# Mutating a nanobody against a DUF4258 domain-containing protein

The target is a DUF4258 domain-containing protein: MTELRYHMEPVMDLSDSVYYRNYRLTRHSIERYIERIGSDLGNMIADLDSSWLFDARNKRAARKVSASVYKSEQSGGWALTNGNAVFIVMPENKRHVIVTTLLMEGFK

The starting nanobody, numbered sequentially like the target: QVQLQESGGGVVGPGGSLRLACAFSGRISSIEQIAWFRQTPGEERDFVAAIRFDDDSTSYGDFVEGRFTITRDNAKNTVNLQMNFLKPEDTADYYCAALVYEGTGPPKSYWGQGTQVTVSS

Folding the sequences together gives this model.
């Protein structure tokens, strides 16, 4: 039986992944969020809570961002966004893994 | 497989109140959250508020500034947006949307047709 642990508060494991709700935020995705969005893990959690499914018709997205989302979708993933941060998501054993974070308009 | 219908829009003066309702039906057990968005002509949709179905936790867009409250009515299968202290800049089409997960694959987003809110002096 695969157990999906649902965490109301962020929990870090030995690999520096952070578990929140049914997400696993990889160390890489957190580092990219801090680097590219310019904020911290607490704000990453808040941004995820206000994110919705990325719309490929979004004119504000940099071409590199749209290409990354397309690659994720070709591999069975998707992307979430709050209009500024874009989270690339892949399924893994009933968890939603945030594999990296991009800035919507690119370059930071 | 989820149907949404907004209601409650209208015209009010500045400082007034409106209560929007989003009636949802279909495969409601698959709904992860319902959110309200708003859109003015020529602009992208703005996130207004969301409520998650597993624990009823809520999120709000920064511009809400404590003026709106999202709630869920399980008896009526509605998600409601109480909007207080309305300003002219709140004028928009308001949409509810459902984020739906079925299995382990990508989620789907289902949208209502919108309800107009106009705040005018």
């Amino acid at each position: 039986m695969t157990e999906l642990r649902y965490h109301m508060e962020p929990v870090m494991d030995l690999s520096d992944s952070v578990y929140y709700r049914n997400y696993r935020l990889t160390r890489h995705s957190i580092e990219r969020y801090i680097e590219r969005i310019g904020s911290d893990l607490g704000n990453m959690i808040a941004d995820l809570d206000s994110s919705w499914l990325f719309d490929a018709r979004n004119k504000r997205a940099a071409r590199k961002v749209s290409a990354s989302v397309y690659k994720s979708e070709q591999s069975g993933g998707w992307a979430l966004t709050n209009g500024n941060a874009v989270f690339i998501v892949m399924p893994e054993n009933k968890r939603h893994v945030i594999v990296t974070t991009l800035l919507m308009e690119g370059f930071k | 497989q989820v149907q949404l219908q907004e209601s409650g829009g209208g015209v009010v003066g500045p400082g007034g109140s409106l209560r929007l309702a989003c009636a949802f039906s279909g495969r409601i057990s698959s709904i992860e959250q319902i959110a309200w968005f708003r859109q003015t002509p020529g602009e992208e949709r703005d996130f207004v508020a969301a409520i998650r179905f597993d624990d009823d936790s809520t999120s709000y867009g920064d511009f809400v500034e404590g003026r709106f409250t999202i709630t869920r009515d399980n008896a009526k299968n509605t998600v409601n947006l109480q909007m207080n202290f309305l300003k002219p800049e709140d004028t928009a089409d308001y949409y509810c949307a459902a984020l739906v997960y079925e299995g382990t694959g990508p989620p789907k987003s289902y949208w209502g047709q919108g309800t107009q809110v106009t705040v005018s002096s």

All structures and binding effects here are computed, and experiments might tell a different story.

## Step 1: Arg52 to Ser and Ser57 to Ala

We begin in the nanobody's CDR2, changing Arg52 to Ser and Ser57 to Ala, and the result is predicted to bind far more weakly than the starting design, our reference. Arg52 forms a salt bridge with target Asp49, while Ser57 hydrogen-bonds to target Arg21. Serine cannot replace the charge, and alanine has no hydroxyl. The mutant has no reliable placement on the target, so we cannot tell which loss matters more.

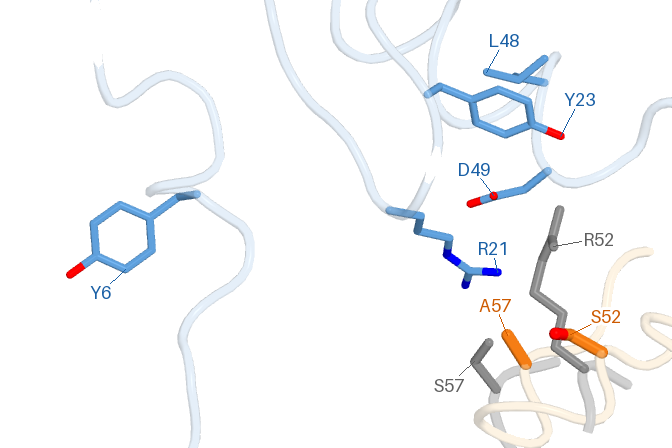
Arg52 to Ser and Ser57 to Ala near target Arg21 and Asp49, with old side chains in gray, new ones in orange and target residues in blue. These views use one predicted model apiece and draw its polar contacts as dashes; the text counts only contacts that most of the models share.

## Step 2: Asp54 to Phe and Leu99 to Tyr

Next, Asp54 in CDR2 becomes Phe and Leu99 in CDR3 becomes Tyr. This pair scores far below the reference. Asp54 hydrogen-bonds to target Tyr6, and Leu99 rests against target Trp52. Two larger rings may be hard to accommodate, but the complex is again too uncertain to show what happens.

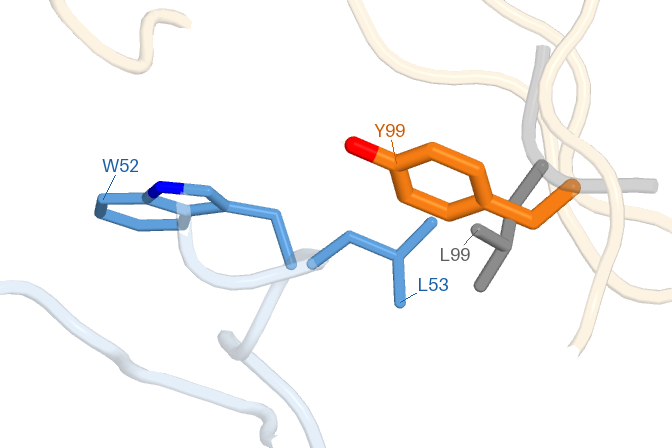
Leu99 to Tyr, with target Trp52 and Leu53.

## Step 3: Gln33 to Arg

Changing Gln33 to Arg, in CDR1, is expected to make a stronger binder. The glutamine simply lies against target Trp52. Arginine retains that contact and adds hydrogen bonds to target Tyr23 and the backbone of Leu48, Asp49 and Ser51. Backbone carbonyls are good acceptors, and a long side chain tipped with hydrogen-bond donors is well suited to reach them. That plausibly outweighs a lost bond between nanobody Ser59 and the target's Asp49 backbone. This design becomes the reference.

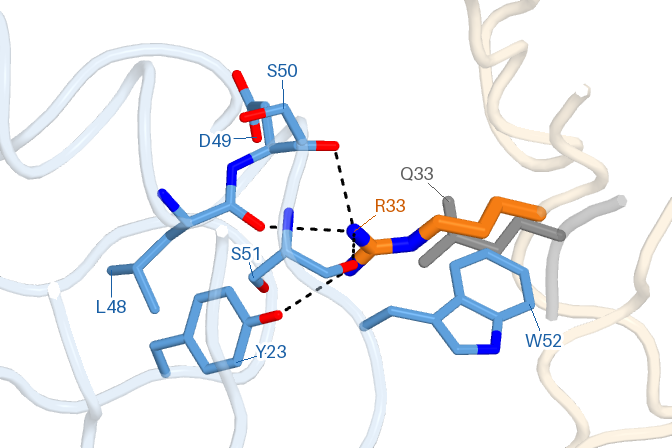
Gln33 to Arg, with target Tyr23 and the stretch from Leu48 to Trp52.

## Step 4: Ser59 to Tyr and Ser109 to Gln

With Ser59 to Tyr in CDR2 and Ser109 to Gln in CDR3, the nanobody is predicted to bind more tightly. Ser59 only grazes target Asp49 and Ser50, whereas tyrosine lies against both and hydrogen-bonds to Asp49. At 109, a hydrogen bond to target Trp52 gives way to one with the backbone of Leu53, a residue the longer glutamine also leans on.

Around target Trp52, the nanobody's Phe47 gains contact while its Arg33, Ala35 and Ala97 lose theirs. We cannot divide the credit between the mutations, and both go into the reference.

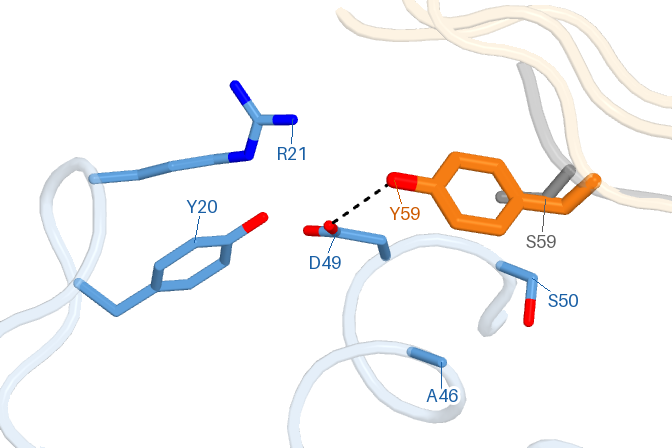
Ser59 to Tyr, with target Ala46, Asp49 and Ser50.

## Step 5: Tyr59 to Leu

Now take Tyr59 to Leu alone. It is expected to hurt. Leucine fits against target Ala46, Asp49 and Ser50, but offers the aspartate no hydrogen bond. Nanobody Arg52 also loses some close contact with Asp49. A purely hydrocarbon side chain seems a poorer match for this polar patch, so tyrosine stays.

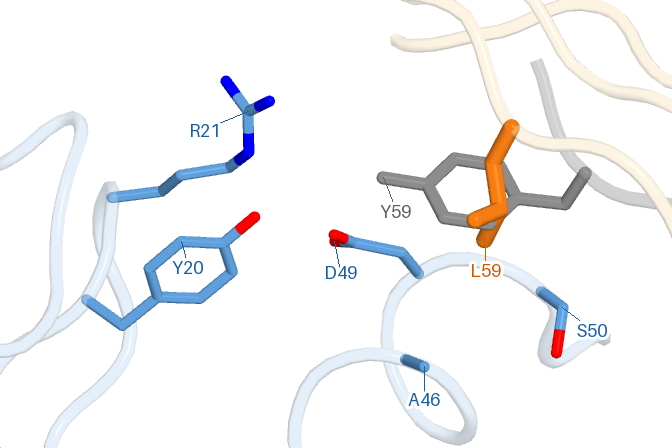
Tyr59 to Leu, with target Ala46, Asp49 and Ser50.

## Step 6: Tyr59 to His and Pro106 to Leu

Pairing Tyr59 to His with Pro106 to Leu, in CDR3, scores below the reference. Histidine still meets target Asp49, but without the hydrogen bond or the contact with Ser50. Pro106 sits against target Trp78, while leucine only brushes that ring and Gly76. Both sites lose contact, and either could be responsible.

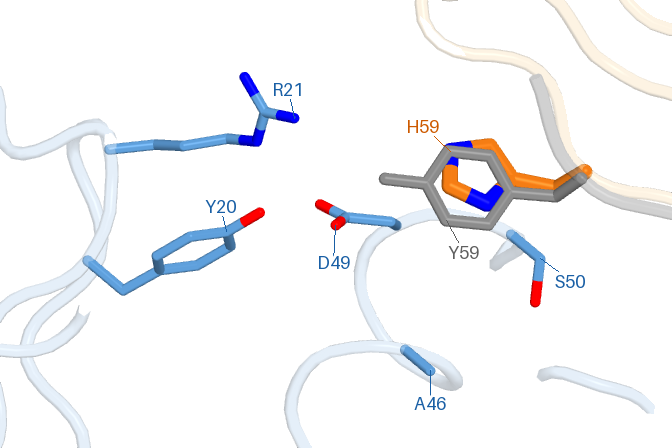
Tyr59 to His, with target Asp49 and Ser50.

## Step 7: Ser57 to Gly and Tyr59 to Trp

What about Ser57 to Gly together with Tyr59 to Trp? We get what is expected to be a weaker binder. Ser57 now makes only slight contact with target Arg21, and glycine makes no lasting contact at all. Tryptophan covers target Asp49 and Ser50 without hydrogen-bonding to them. Farther away, nanobody Arg33 loses its bond to target Tyr23, and nanobody Tyr101 leaves target Trp78, so the disturbance may spread beyond CDR2.

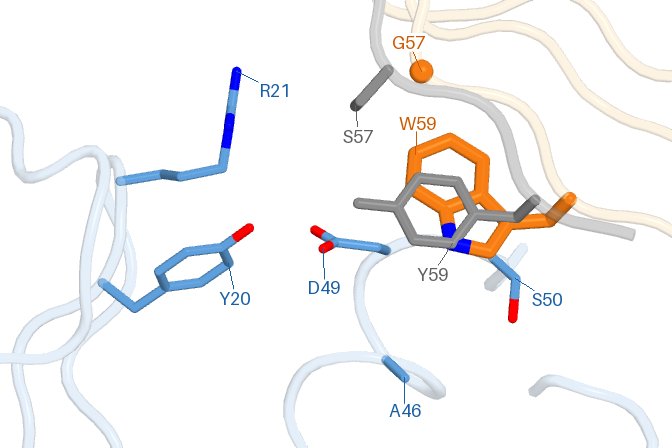
Tyr59 to Trp and Ser57 to Gly, with target Arg21, Asp49 and Ser50.

## Step 8: Tyr59 to Lys and Thr104 to Asn

Here Tyr59 becomes Lys and Thr104, in CDR3, becomes Asn, a combination predicted to be harmful. Lysine forms a salt bridge with target Asp49 but gives up the contact with Ser50. Both residues at 104 merely skim the target near Trp78 and Pro91. Nanobody Arg52 already pairs with Asp49, so another positive charge may add little, though this step does not isolate the lysine.

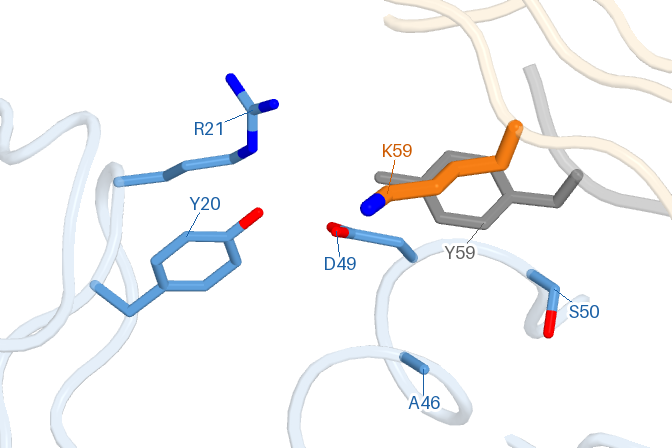
Tyr59 to Lys, with target Asp49 and Ser50.

## Step 9: Tyr59 to Phe

Tyr59 to Phe removes just the hydroxyl, and the mutant is predicted to bind more weakly. The ring still touches target Asp49, but the hydrogen bond and the Ser50 contact disappear. As with leucine, nanobody Arg52 sits less closely against Asp49. This clean comparison suggests that a ring in this polar spot benefits from the hydroxyl.

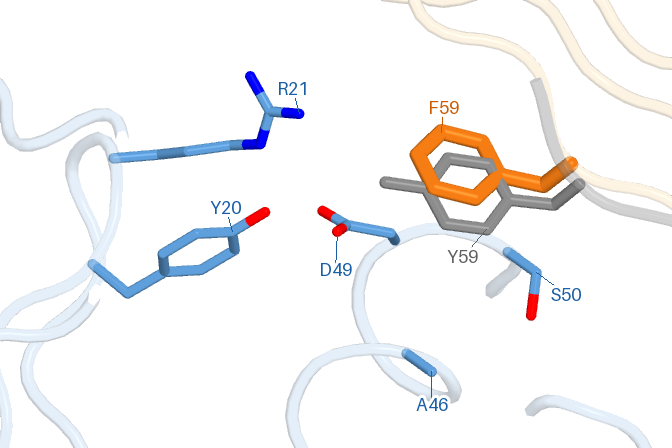
Tyr59 to Phe, with target Asp49 and Ser50.

## Step 10: Tyr59 to His and Leu99 to Val

Tyr59 to His returns, this time with Leu99 to Val, and the design scores far below the reference. Histidine touches target Asp49 and Ser50 without a hydrogen bond. Leu99 by now only grazes target Ser51, Leu53 and Leu80, and the shorter valine has no consistent contact.

Notice that nanobody Arg33 also loses its bonds to target Tyr23 and the backbone of Leu48 and Asp49. The drop is larger than in step 6, hinting that Leu99 helps support this arrangement, but neither step tests histidine alone.

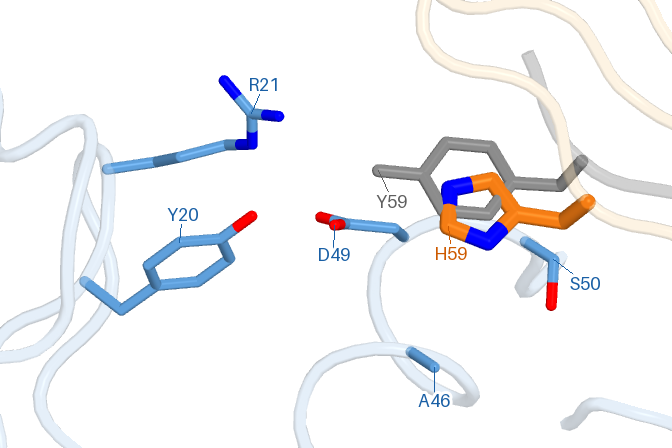
Tyr59 to His, with target Asp49 and Ser50.

## Step 11: Asp55 to Tyr and Tyr59 to Thr

Two CDR2 mutations, Asp55 to Tyr and Tyr59 to Thr, are expected to hurt badly. Asp55 trades its salt bridge with target Arg21 for ring contacts with target Tyr6 and Met8. Threonine touches target Asp49 but makes no hydrogen bond. Nanobody Asp54, which also pairs with Arg21 in the reference, loses that salt bridge too. Leaving Arg21 without these acidic partners is a likely cost, although threonine may contribute.

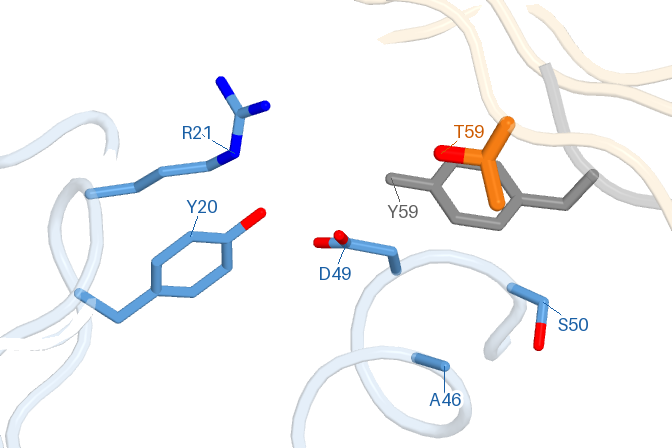
Tyr59 to Thr, with target Asp49 and Ser50.

## Step 12: Arg52 to Lys

Swapping Arg52 for Lys is predicted to be harmless, scoring about level with the reference. Lysine preserves the salt bridge with target Asp49 and lies against Arg21, despite their like charges, just as arginine does. Either long, positive side chain appears to serve. With no clear gain, arginine stays.

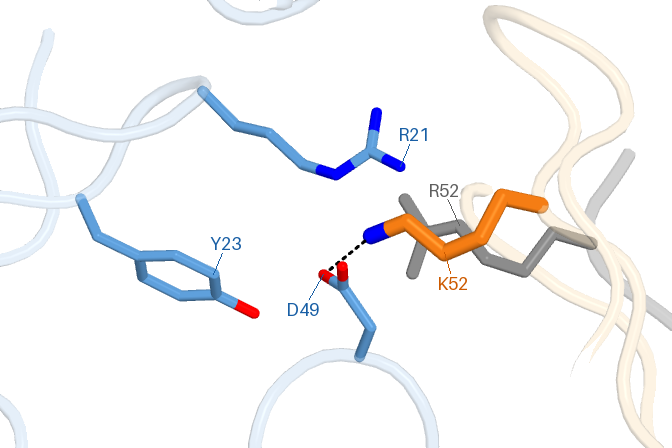
Arg52 to Lys, with target Arg21, Tyr23 and Asp49.

## Step 13: Arg52 to Asn and Tyr59 to Asp

When Arg52 becomes Asn and Tyr59 becomes Asp, we have what is expected to be a much weaker binder. Asparagine hydrogen-bonds to the backbone of target Asp49, but the salt bridge is gone. Asp59 bonds to target Ser50 instead of Asp49, and nanobody Arg33 loses its bond to target Tyr23. Together the mutations remove a positive charge and add a negative one near an acidic residue, which the new hydrogen bonds apparently cannot offset.

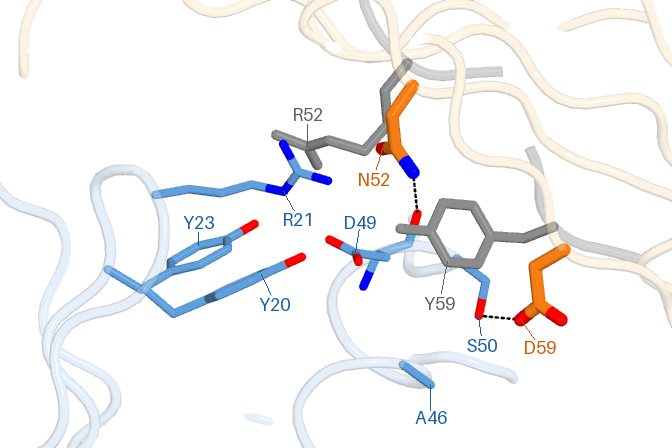
Tyr59 to Asp and Arg52 to Asn, with target Arg21, Asp49 and Ser50.

## Step 14: Ala35 to Leu and Thr104 to Pro

Ala35 to Leu in CDR1, combined with Thr104 to Pro in CDR3, scores above the reference. Alanine has no lasting contact here, while the larger leucine reaches target Trp52, a natural partner for a nonpolar side chain. Proline, like threonine, only skims target Trp78, Pro91 and His96, though it may stiffen the loop.

Nanobody Ser57 also bonds to target Arg21, and nanobody Tyr59 reaches target Ala46. Leucine offers the more visible explanation, but neither mutation is tested alone. Both enter the reference.

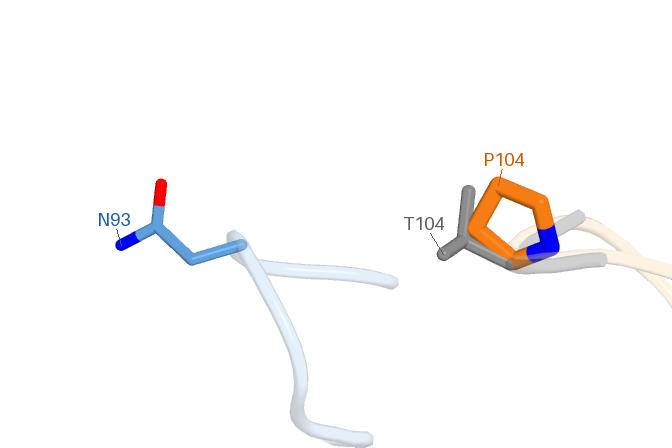
Thr104 to Pro, with target Asn93.

## Step 15: Asp54 to Glu

Lengthening Asp54 to Glu leaves predicted binding about the same. Glutamate keeps the salt bridge with target Arg21 and also lies against target Tyr6 and hydrogen-bonds to it. Meanwhile nanobody Ser57 loses its bond to Arg21, so gains and losses may cancel. The reference keeps aspartate.

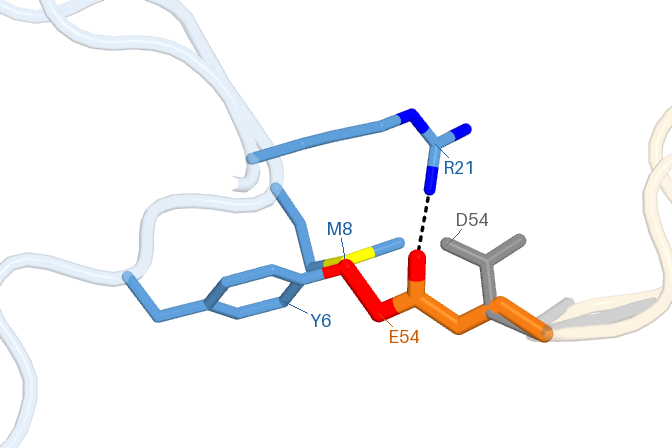
Asp54 to Glu, with target Tyr6, Met8 and Arg21.

## Step 16: Tyr59 to Ser

Returning Tyr59 to Ser is predicted to make little difference. Serine touches only target Ser50, giving up Ala46 and the hydrogen bond to Asp49. The contacts do not explain why this is tolerated when leucine and phenylalanine are not, although those are tested before step 14's mutations. Tyrosine stays, but its hydrogen bond looks dispensable in this background, and we should hesitate to credit it with the gain in step 4.

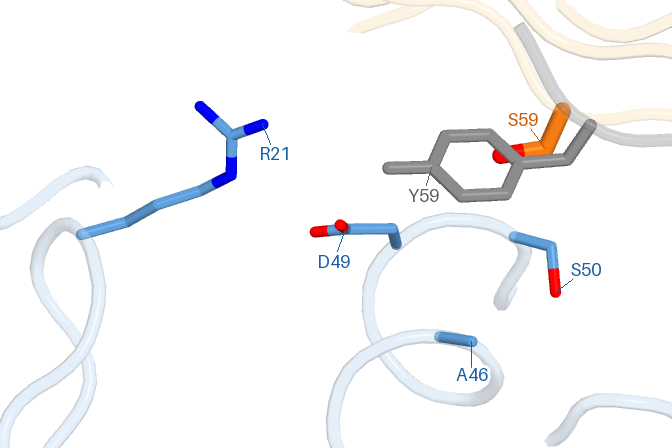
Tyr59 to Ser, with target Ala46, Asp49 and Ser50.

## What this target wants from a binder

The best design comes from step 14 and carries Gln33 to Arg, Ala35 to Leu, Ser59 to Tyr, Thr104 to Pro and Ser109 to Gln. Its interface is modelled with confidence, and it is predicted to bind far more tightly than the starting nanobody.

Its sequence is: QVQLQESGGGVVGPGGSLRLACAFSGRISSIERILWFRQTPGEERDFVAAIRFDDDSTYYGDFVEGRFTITRDNAKNTVNLQMNFLKPEDTADYYCAALVYEGPGPPKQYWGQGTQVTVSS

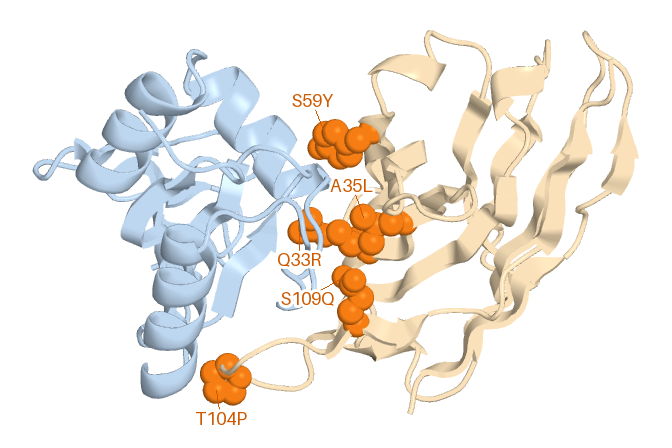
The whole final complex, with the target in pale blue, the nanobody in pale orange and side chains that differ from the start as orange spheres.

The predictions favor arginine at nanobody position 33, bonding to target Tyr23 and the backbone around Asp49. This is the one gain traced to a single mutation. In CDR2, they favor matched charges: Arg or Lys at 52 for target Asp49, and Asp or Glu at 54 with Asp at 55 for target Arg21. Position 59 accepts tyrosine or, in the final background, serine.

The favored design also meets the target's aromatic rings with hydrophobic side chains. Nanobody Leu35, Phe37 and Phe47 surround target Trp52, while nanobody Tyr101, Pro106 and Pro107 cover target Trp78. Nanobody Gln109 adds a hydrogen bond to the target's Leu53 backbone.

The predictions argue against leucine or phenylalanine at 59. They also caution against removing the charges at 52, 54 or 55, or replacing Leu99 or Pro106, though that evidence comes entirely from paired mutations.